# A two-helix minibinder against uroporphyrin-III C-methyltransferase

The binder covered a largely acidic surface of bacterial uroporphyrin-III C-methyltransferase. Two helical stretches flanked a region of strand and loop, where a proline and a valine offered a little nonpolar ground among the charges. All structures and binding outcomes here were computed by a model, and none was measured.

Target sequence: MSALTISLERVHDLLDDDGPADGERRVLVDRLWPRGVKKERLVHDEWDKDVAPSSELRKAFHGGELDFEEFSARYRRELEEGEAAQALLDRAEEDGAGTLVLLFAAKDVEHNHAQVLQEVLQELAG

Starting binder: GLSERERAALERRIEELAAEFDRLYQQLKQAQERRLSDPGKRPEYQAAKQRVYAMHRRIAAVRAQL

Backbone model:
């Protein structure tokens, strides 16, 4: 059983970089492509829209109907009711990754969906 | 510094390389799907990743001239 580190990086911190370190797998976990970012500027292994919050949930949070705690609870339920989070882990293991880097565009680095996803993935990986 | 003509030429070059990046990225997506159904395709998937990474670095180097 390989140990997998799950980390977070904001998309804008990686533009035009030298690329991932050995053993890193970079997965964009936003439903929408980051605004203003040309695809060739962001090295990523995969854009996994299936693991991102549903469009309804994203709109409710972005529109101010839900605070972060309410958003987090609903997003966690979406992840627990589906298989996308486990599938993401499975692909990282098949790729031989030691680190799964979740890429996100949100400006609020402390209150975003990638934080919730990291927690769920850590729980699933054990 | 760069003249307006020189800057425009670099920007056109980046657009051309970005189109090739898109093609390589689609090949990577296909290789990824094939390796999920056939573990023996992992080397092909890794090669496709390296081509995308190399193109990214190439484009970044050209962009740095702007």
């Amino acid at each position: 059983m390989s140990a997998l580190t799950i980390s977070l990086e904001r998309v804008h911190d990686l533009l035009d970089d030298d690329g991932p370190a050995d053993g890193e797998r970079r997965v964009l976990v936003d439903r929408l492509w980051p605004r203003g970012v040309k695809k060739e500027r962001l090295v990523h292994d995969e854009w996994d829209k299936d693991v991102a919050p549903s469009s309804e949930l994203r709109k409710a949070f972005h529109g101010g109907e839900l605070d972060f705690e309410e958003f987090s609870a609903r997003y966690r339920r979406e992840l627990e009711e589906g298989e996308a989070a486990q599938a993401l882990l499975d692909r990282a293991e098949e790729d031989g990754a030691g680190t799964l880097v979740l890429l996100f565009a949100a400006k609020d680095v402390e209150h975003n969906h990638a934080q919730v996803l990291q927690e769920v993935l850590q729980e699933l990986a054990g | 510094g760069l003249s307006e003509r020189e800057r425009a030429a670099l920007e056109r070059r980046i657009e051309e390389l970005a189109a090739e990046f898109d093609r390589l990225y689609q090949q990577l997506k296909q290789a990824q799907e094939r390796r999920l159904s056939d573990p023996g395709k992992r080397p092909e998937y890794q090669a496709a990743k390296q081509r995308v990474y190399a193109m990214h670095r190439r484009i970044a180097a050209v962009r740095a001239q702007l």

Each mutant was made from the best design so far, called the reference, and compared with it.

## 1. L36Q/R63N

Binder L36, on helix 1, lay against target R91, while R63, on helix 2, formed salt bridges with target D16 and E40. The mutations weakened predicted binding, and the mutant could not be placed reliably. Losing a positive charge beside two carboxylates was a plausible cause, though L36Q may have contributed.

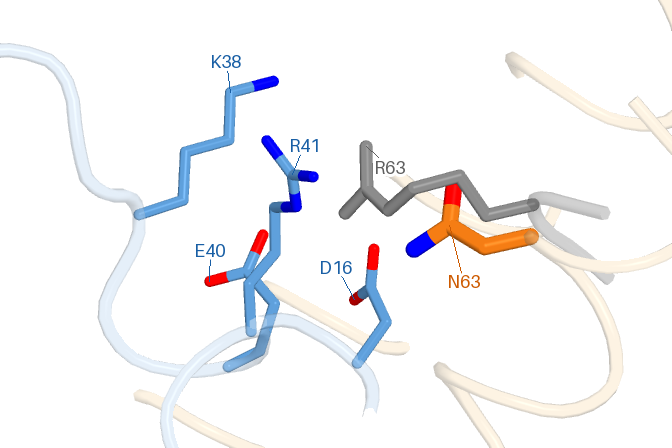
R63N near target D16, E40 and R41, with the old side chain gray, the new one orange and target residues blue. In every panel, a dashed line is a polar contact in that particular model; the text goes by what most predictions agree on, which may be fewer bonds.

## 2. F21H/Y53D/A60H

Binder F21 rested on target K39 and E40, and A60 on target D16. Binder Y53 covered target P20 and V43 and hydrogen-bonded to D45. The mutant's predicted affinity trailed that of the reference. No dependable pose emerged, but an aspartate at 53 would probably uncover the nonpolar patch and repel target D45.

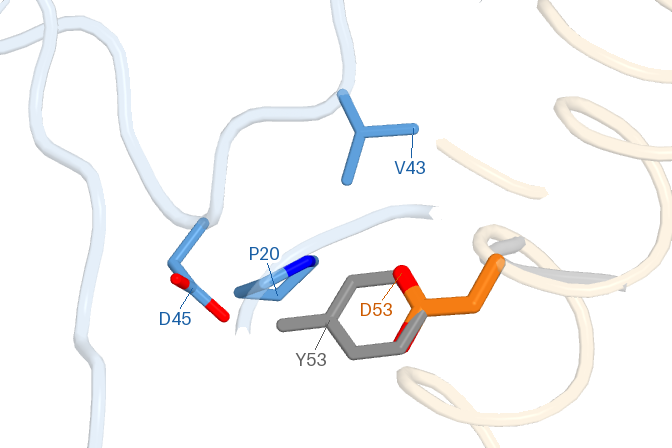
Y53D laid onto the reference pose, beside target P20, V43 and D45.

## 3. F21E/Q32Y

On helix 1, F21 leaned on target K39 and E40, whereas Q32 only grazed target R25, D45, E46 and R91. The model judged the pair detrimental and left the binding mode uncertain. Either a carboxylate facing target E40 or the added bulk at 32 could have been responsible.

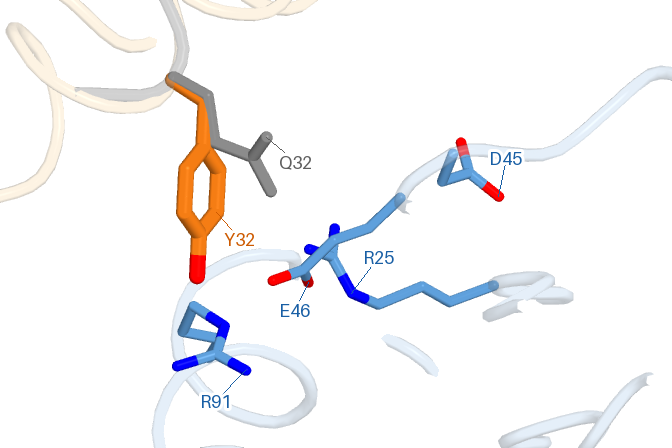
Q32Y overlaid on the reference pose, among target R25, D45, E46 and R91.

## 4. A18K/Y45R/R63E

Binder A18 touched target E40, Y45 hydrogen-bonded to target R25, and R63 paired with target D16 and E40. Changing all three impaired modelled binding and gave no trustworthy complex. Repulsion seemed likely, since positions 45 and 63 would both have faced charges of their own sign.

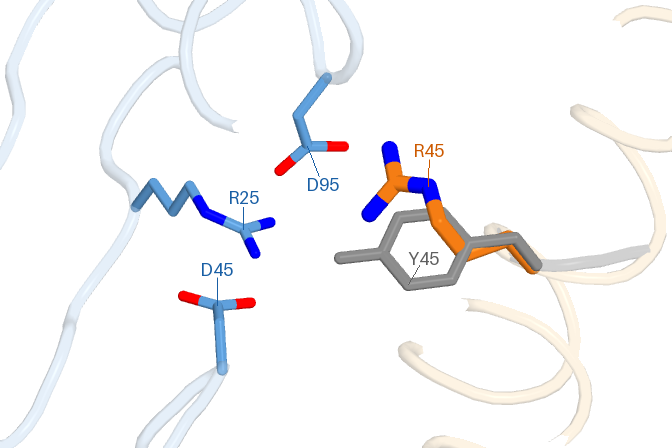
Y45R superposed on the reference pose, near target R25, D45 and D95.

## 5. L28H/L36S

Of these helix 1 leucines, L28 just brushed target D45 and L36 lay against target R91. If tested, the mutant was expected to come out far ahead, and it became the reference.

H28 now hydrogen-bonded to target D45, and S36 to target E94. Between them, binder Q32 gained bonds to target R25 and the D45 backbone, while binder K49 lost both its bridge to target D45 and its awkward closeness to R25. Polar side chains apparently suited this charged surface, though the two contributions could not be separated.

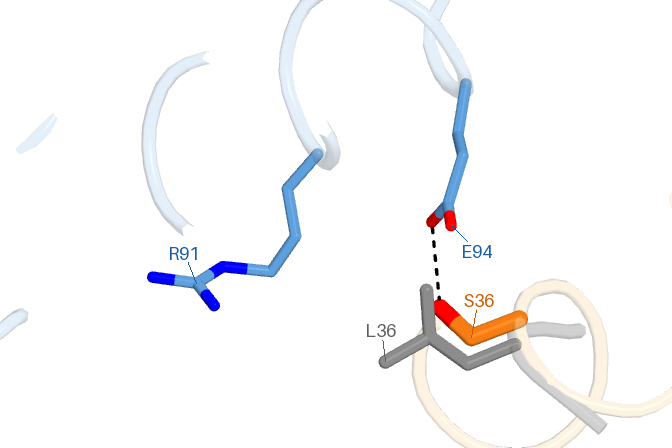
L36S with target R91 and E94.

## 6. R35K/K49N/H56Y

Binder R35 and K49 formed salt bridges with target E94 and D95, respectively. Binder H56 nestled against target D16, R41 and V43, hydrogen-bonding to D17 and the E40 backbone. These mutations greatly weakened predicted binding. With no reliable pose to inspect, the lost charge at 49 and the larger ring at 56 remained only suspects.

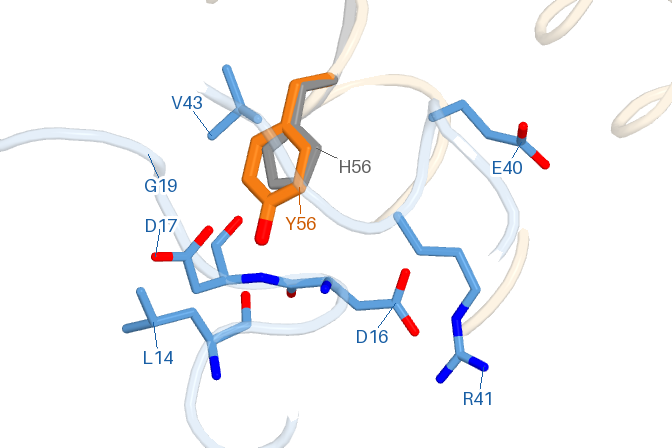
H56Y laid onto the reference pose, among target D16, D17, E40, R41 and V43.

## 7. S36N/Y53N

Binder S36 hydrogen-bonded to target E94, and Y53 spanned target P20, V43 and D45. Computed affinity fell far short of the reference, and the model found no convincing placement. Asparagine was probably too small and polar to replace the tyrosine ring, although the change at 36 may also have mattered.

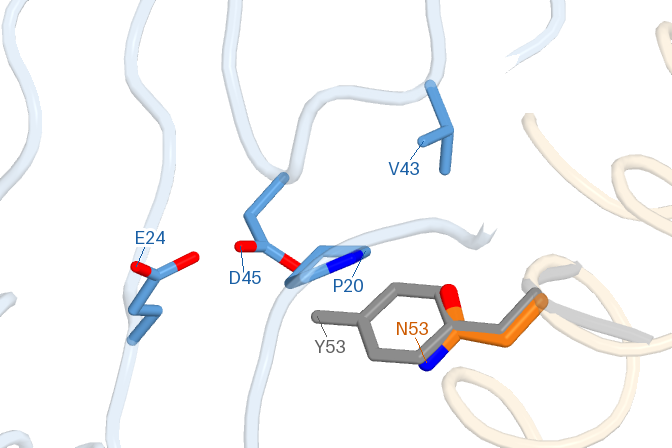
Y53N overlaid on the reference pose, near target P20, V43 and D45.

## 8. F21L/Y25S

These aromatics sat a turn apart on helix 1, F21 against target K39 and E40, and Y25 packed against and hydrogen-bonded to target H44. The computed verdict was strongly detrimental, with the docking left unresolved. Shrinking both side chains presumably removed too much contact surface, and serine would struggle to reach target H44.

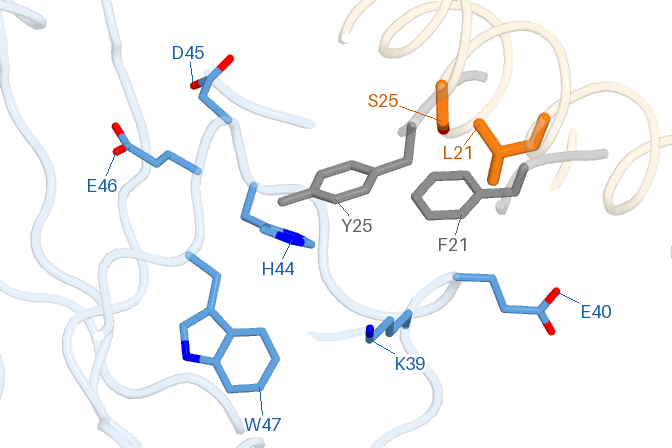
F21L and Y25S with target K39, E40 and H44.

## 9. R35L/Y45F

Binder R35 paired with target E94 but lay near the like charge of target R25. Binder Y45 hydrogen-bonded to target R25 and D95 and rested on the latter. The double change enhanced predicted binding and was carried forward.

L35 and F45 kept the packing against target E94 and D95, respectively, without the polar bonds, and binder Q32 lost its bond to the target D45 backbone. Relief of repulsion from target R25 may have outweighed those losses.

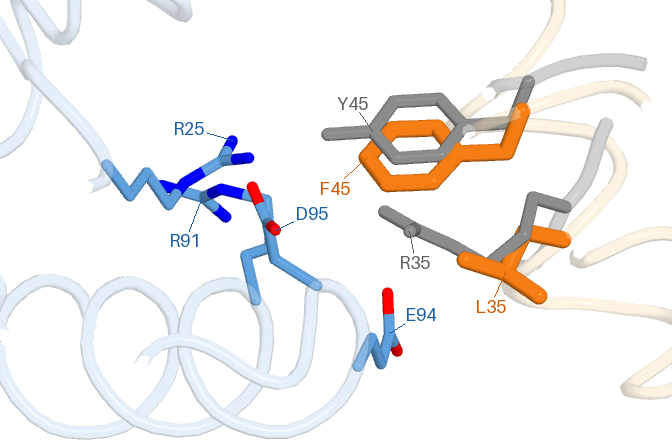
R35L and Y45F with target R25, R91, E94 and D95.

## 10. F21L/H28L/R63K

Binder F21 contacted target K39 and E40, H28 hydrogen-bonded to target D45, and R63 bridged target D16 and E40 close to R41. The prediction put this mutant ahead, making it the new reference.

L21 still touched target E40, and K63 bridged to E40 alone, clear of R41, perhaps easing repulsion. The restored L28 scarcely reached target D45, so the histidine's bond was dispensable here. That F21L was tolerated also pointed toward Y25S as the problem in mutant 8, although the backgrounds differed.

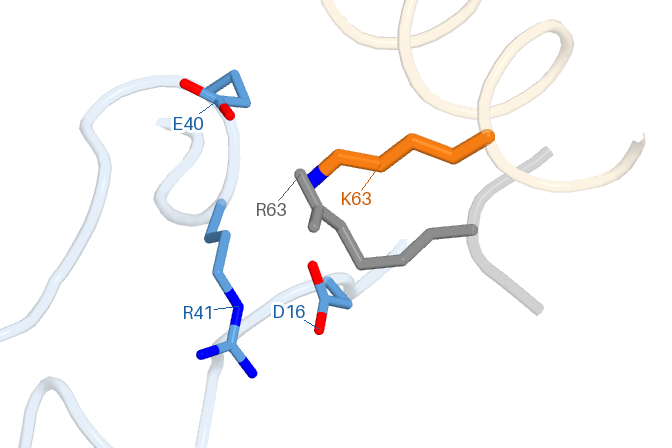
R63K with target D16, E40 and R41.

## 11. Q32H/K49Y

Binder Q32 hydrogen-bonded to target R25 and the R91 backbone, and K49 formed a salt bridge with target D95. The two mutations sharply weakened modelled binding, leaving no credible pose. Rings may have fitted poorly where flexible polar side chains had reached their partners, and tyrosine could not supply the charge.

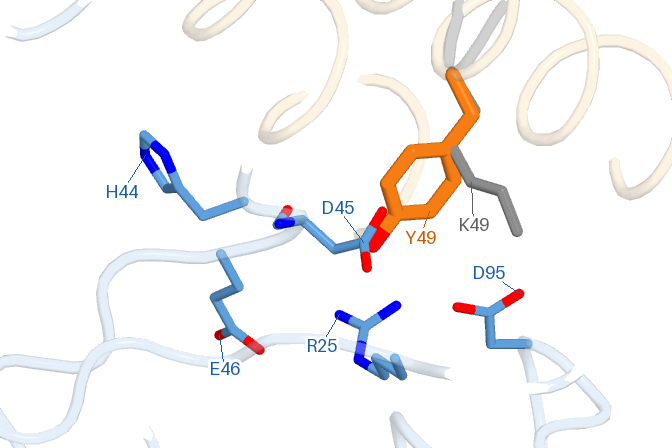
K49Y superposed on the reference pose, near target R25, D45 and D95.

## 12. L28N/H56Y

Binder L28 skimmed target D45, while H56 lay on target E40 and V43 and bonded to the E40 backbone. The mutant's predicted affinity was below that of the reference.

N28 had no lasting contact. Y56 kept the packing but bonded instead to target H44 and the L42 backbone. Binder Y25 shifted its contacts, and K63 lost its bridge to target E40, suggesting that the new bonds came at the expense of existing ones.

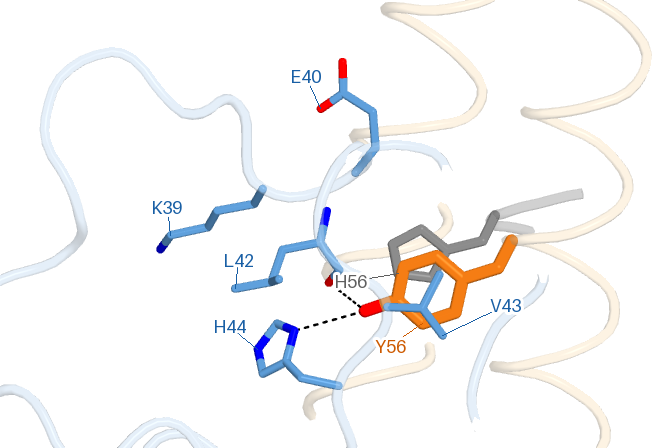
H56Y with target E40, L42, V43 and H44.

## 13. K49R/Y53F/I59V

Along helix 2, K49 paired with target D95, Y53 hydrogen-bonded to target D45, and I59 touched target E40. The model rated this combination highly detrimental.

R49 turned to target D45 and the E24 backbone. F53 still covered target P20 and V43 but lacked the hydrogen bond. V59 stayed against target E40, though binder K63 lost its bridge there. With packing largely preserved, the rearranged polar contacts were the likelier explanation.

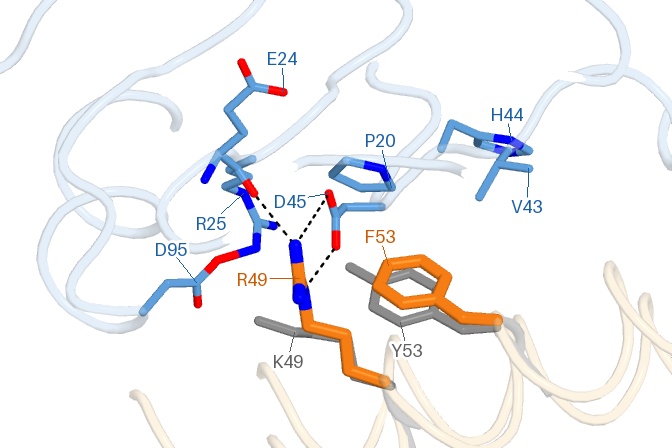
K49R and Y53F with target P20, E24, V43, D45 and D95.

## 14. I14V/Y53A/K63I

Binder I14 made only glancing contact with target E40, Y53 engaged target P20, V43 and D45, and K63 paired with target E40. A large loss of predicted binding followed, with no settled pose. Removing the ring and the charge probably mattered more than trimming the peripheral isoleucine.

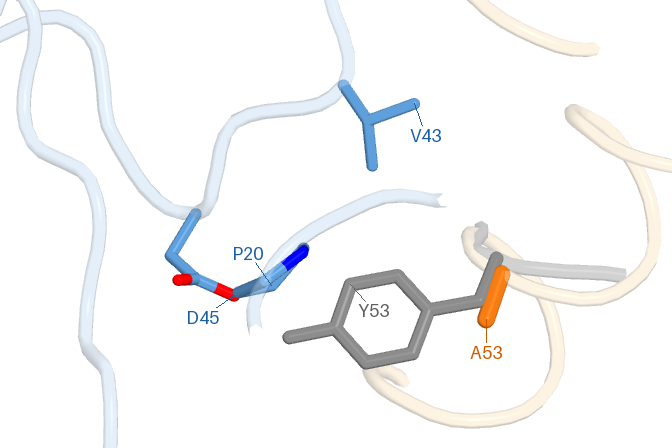
Y53A laid onto the reference pose, beside target P20, V43 and D45.

## 15. Q32F/L35E

Binder Q32 linked target R25 and R91, and L35 rested on target E94. In a test, this mutant was expected to finish far behind the reference. Its placement was uncertain, but phenylalanine could not make glutamine's hydrogen bonds, and E35 would likely repel target E94.

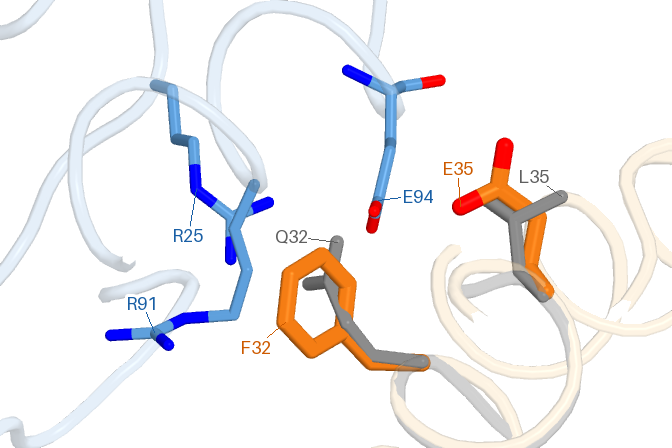
Q32F and L35E overlaid on the reference pose, near target R25, R91 and E94.

## 16. L28K/R42K/F45D

Binder L28 grazed target D45, R42 bonded to the target E94 backbone, and F45 lay against target D95. Together the mutations greatly weakened computed binding.

K42 kept the backbone bond. K28 bonded to the target D45 backbone but approached R25, and the binder's new aspartate faced target D95. These two like-charge pairings probably did the damage, along with the loss of binder Q32's bond to the target R91 backbone.

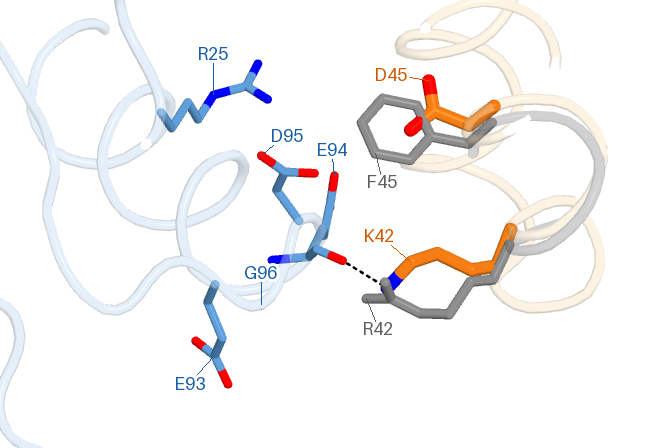
R42K and F45D with target R25, E94 and D95.

## 17. K29R/S36R/F45Y

Binder K29 had no consistent partner, S36 hydrogen-bonded to target E94, and F45 touched target D95. Predicted affinity roughly equalled that of the reference, which was retained.

R29 remained unengaged, and Y45 regained bonds to target R25 and D95. R36 formed a salt bridge with target E94 but sat beside positively charged R91, so gains and costs may have cancelled.

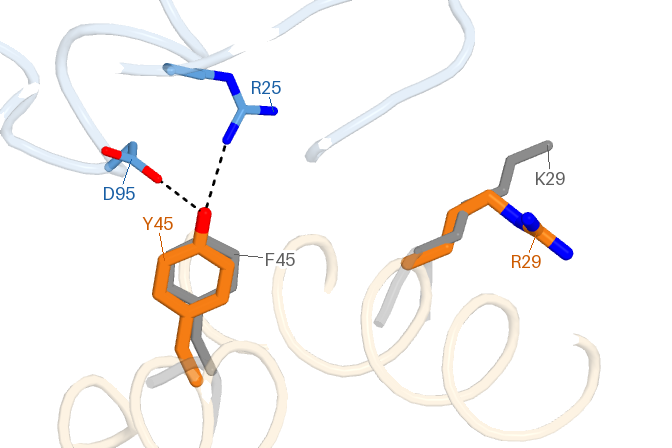
F45Y and K29R with target R25 and D95.

## 18. R42K/F45L

Early in helix 2, R42 bonded to the target E94 backbone and F45 covered target D95. The model found the pair essentially inconsequential, and the reference stood.

K42 only brushed the target, L45 kept the packing, and binder Q46 gained a hydrogen bond to target D95. An aromatic ring at 45 therefore seemed unnecessary.

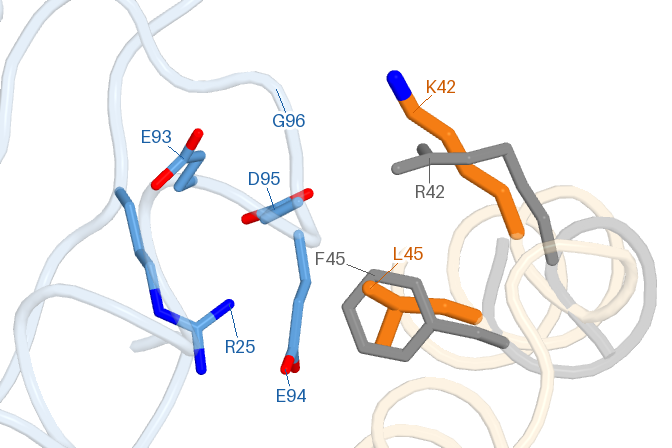
R42K and F45L with target E94, D95 and G96.

## The best design and what the target wants

Mutant 10 was the best overall, with predicted binding far better than the start. It carried F21L/R35L/L36S/Y45F/R63K, position 28 having returned to leucine.

Final binder: GLSERERAALERRIEELAAELDRLYQQLKQAQERLSSDPGKRPEFQAAKQRVYAMHRRIAAVKAQL

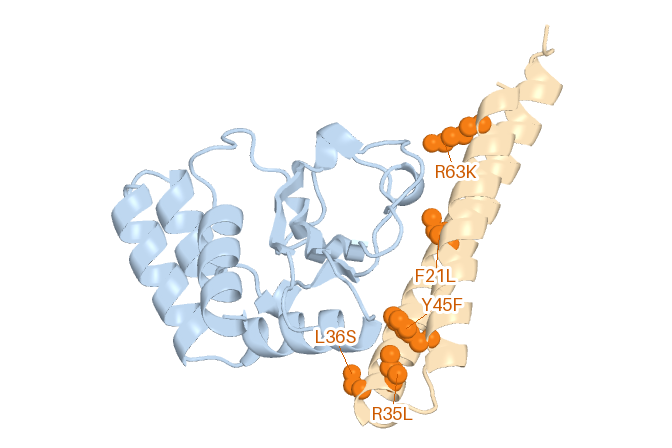
The final complex, with the target pale blue, the binder pale orange and side chains that differ from the start as orange spheres.

On helix 1, the predictions favored tyrosine at 25 against target H44 and glutamine at 32 between target R25 and R91. Leucines at 21 and 35 suited target E40 and E94, since glutamates offer methylene groups for packing as well as charge. Serine at 36 supplied a hydrogen bond to target E94, though arginine was tolerated in one combination.

On helix 2, they favored tyrosine at 53, with its ring on target P20 and V43 and its hydroxyl at D45, and histidine at 56 and isoleucine at 59 against target E40. Lysines at 49 and 63 paired with target D95 and E40. Position 45 accepted phenylalanine, tyrosine or leucine, and position 42 either arginine or lysine.

Because mutations always came in groups, these preferences were inferences. The predictions consistently went against mutants that put carboxylates opposite the target's acidic residues, replaced either interface tyrosine at 25 or 53, introduced a ring at 32, enlarged H56, or gave up the positive charge at 49 or 63.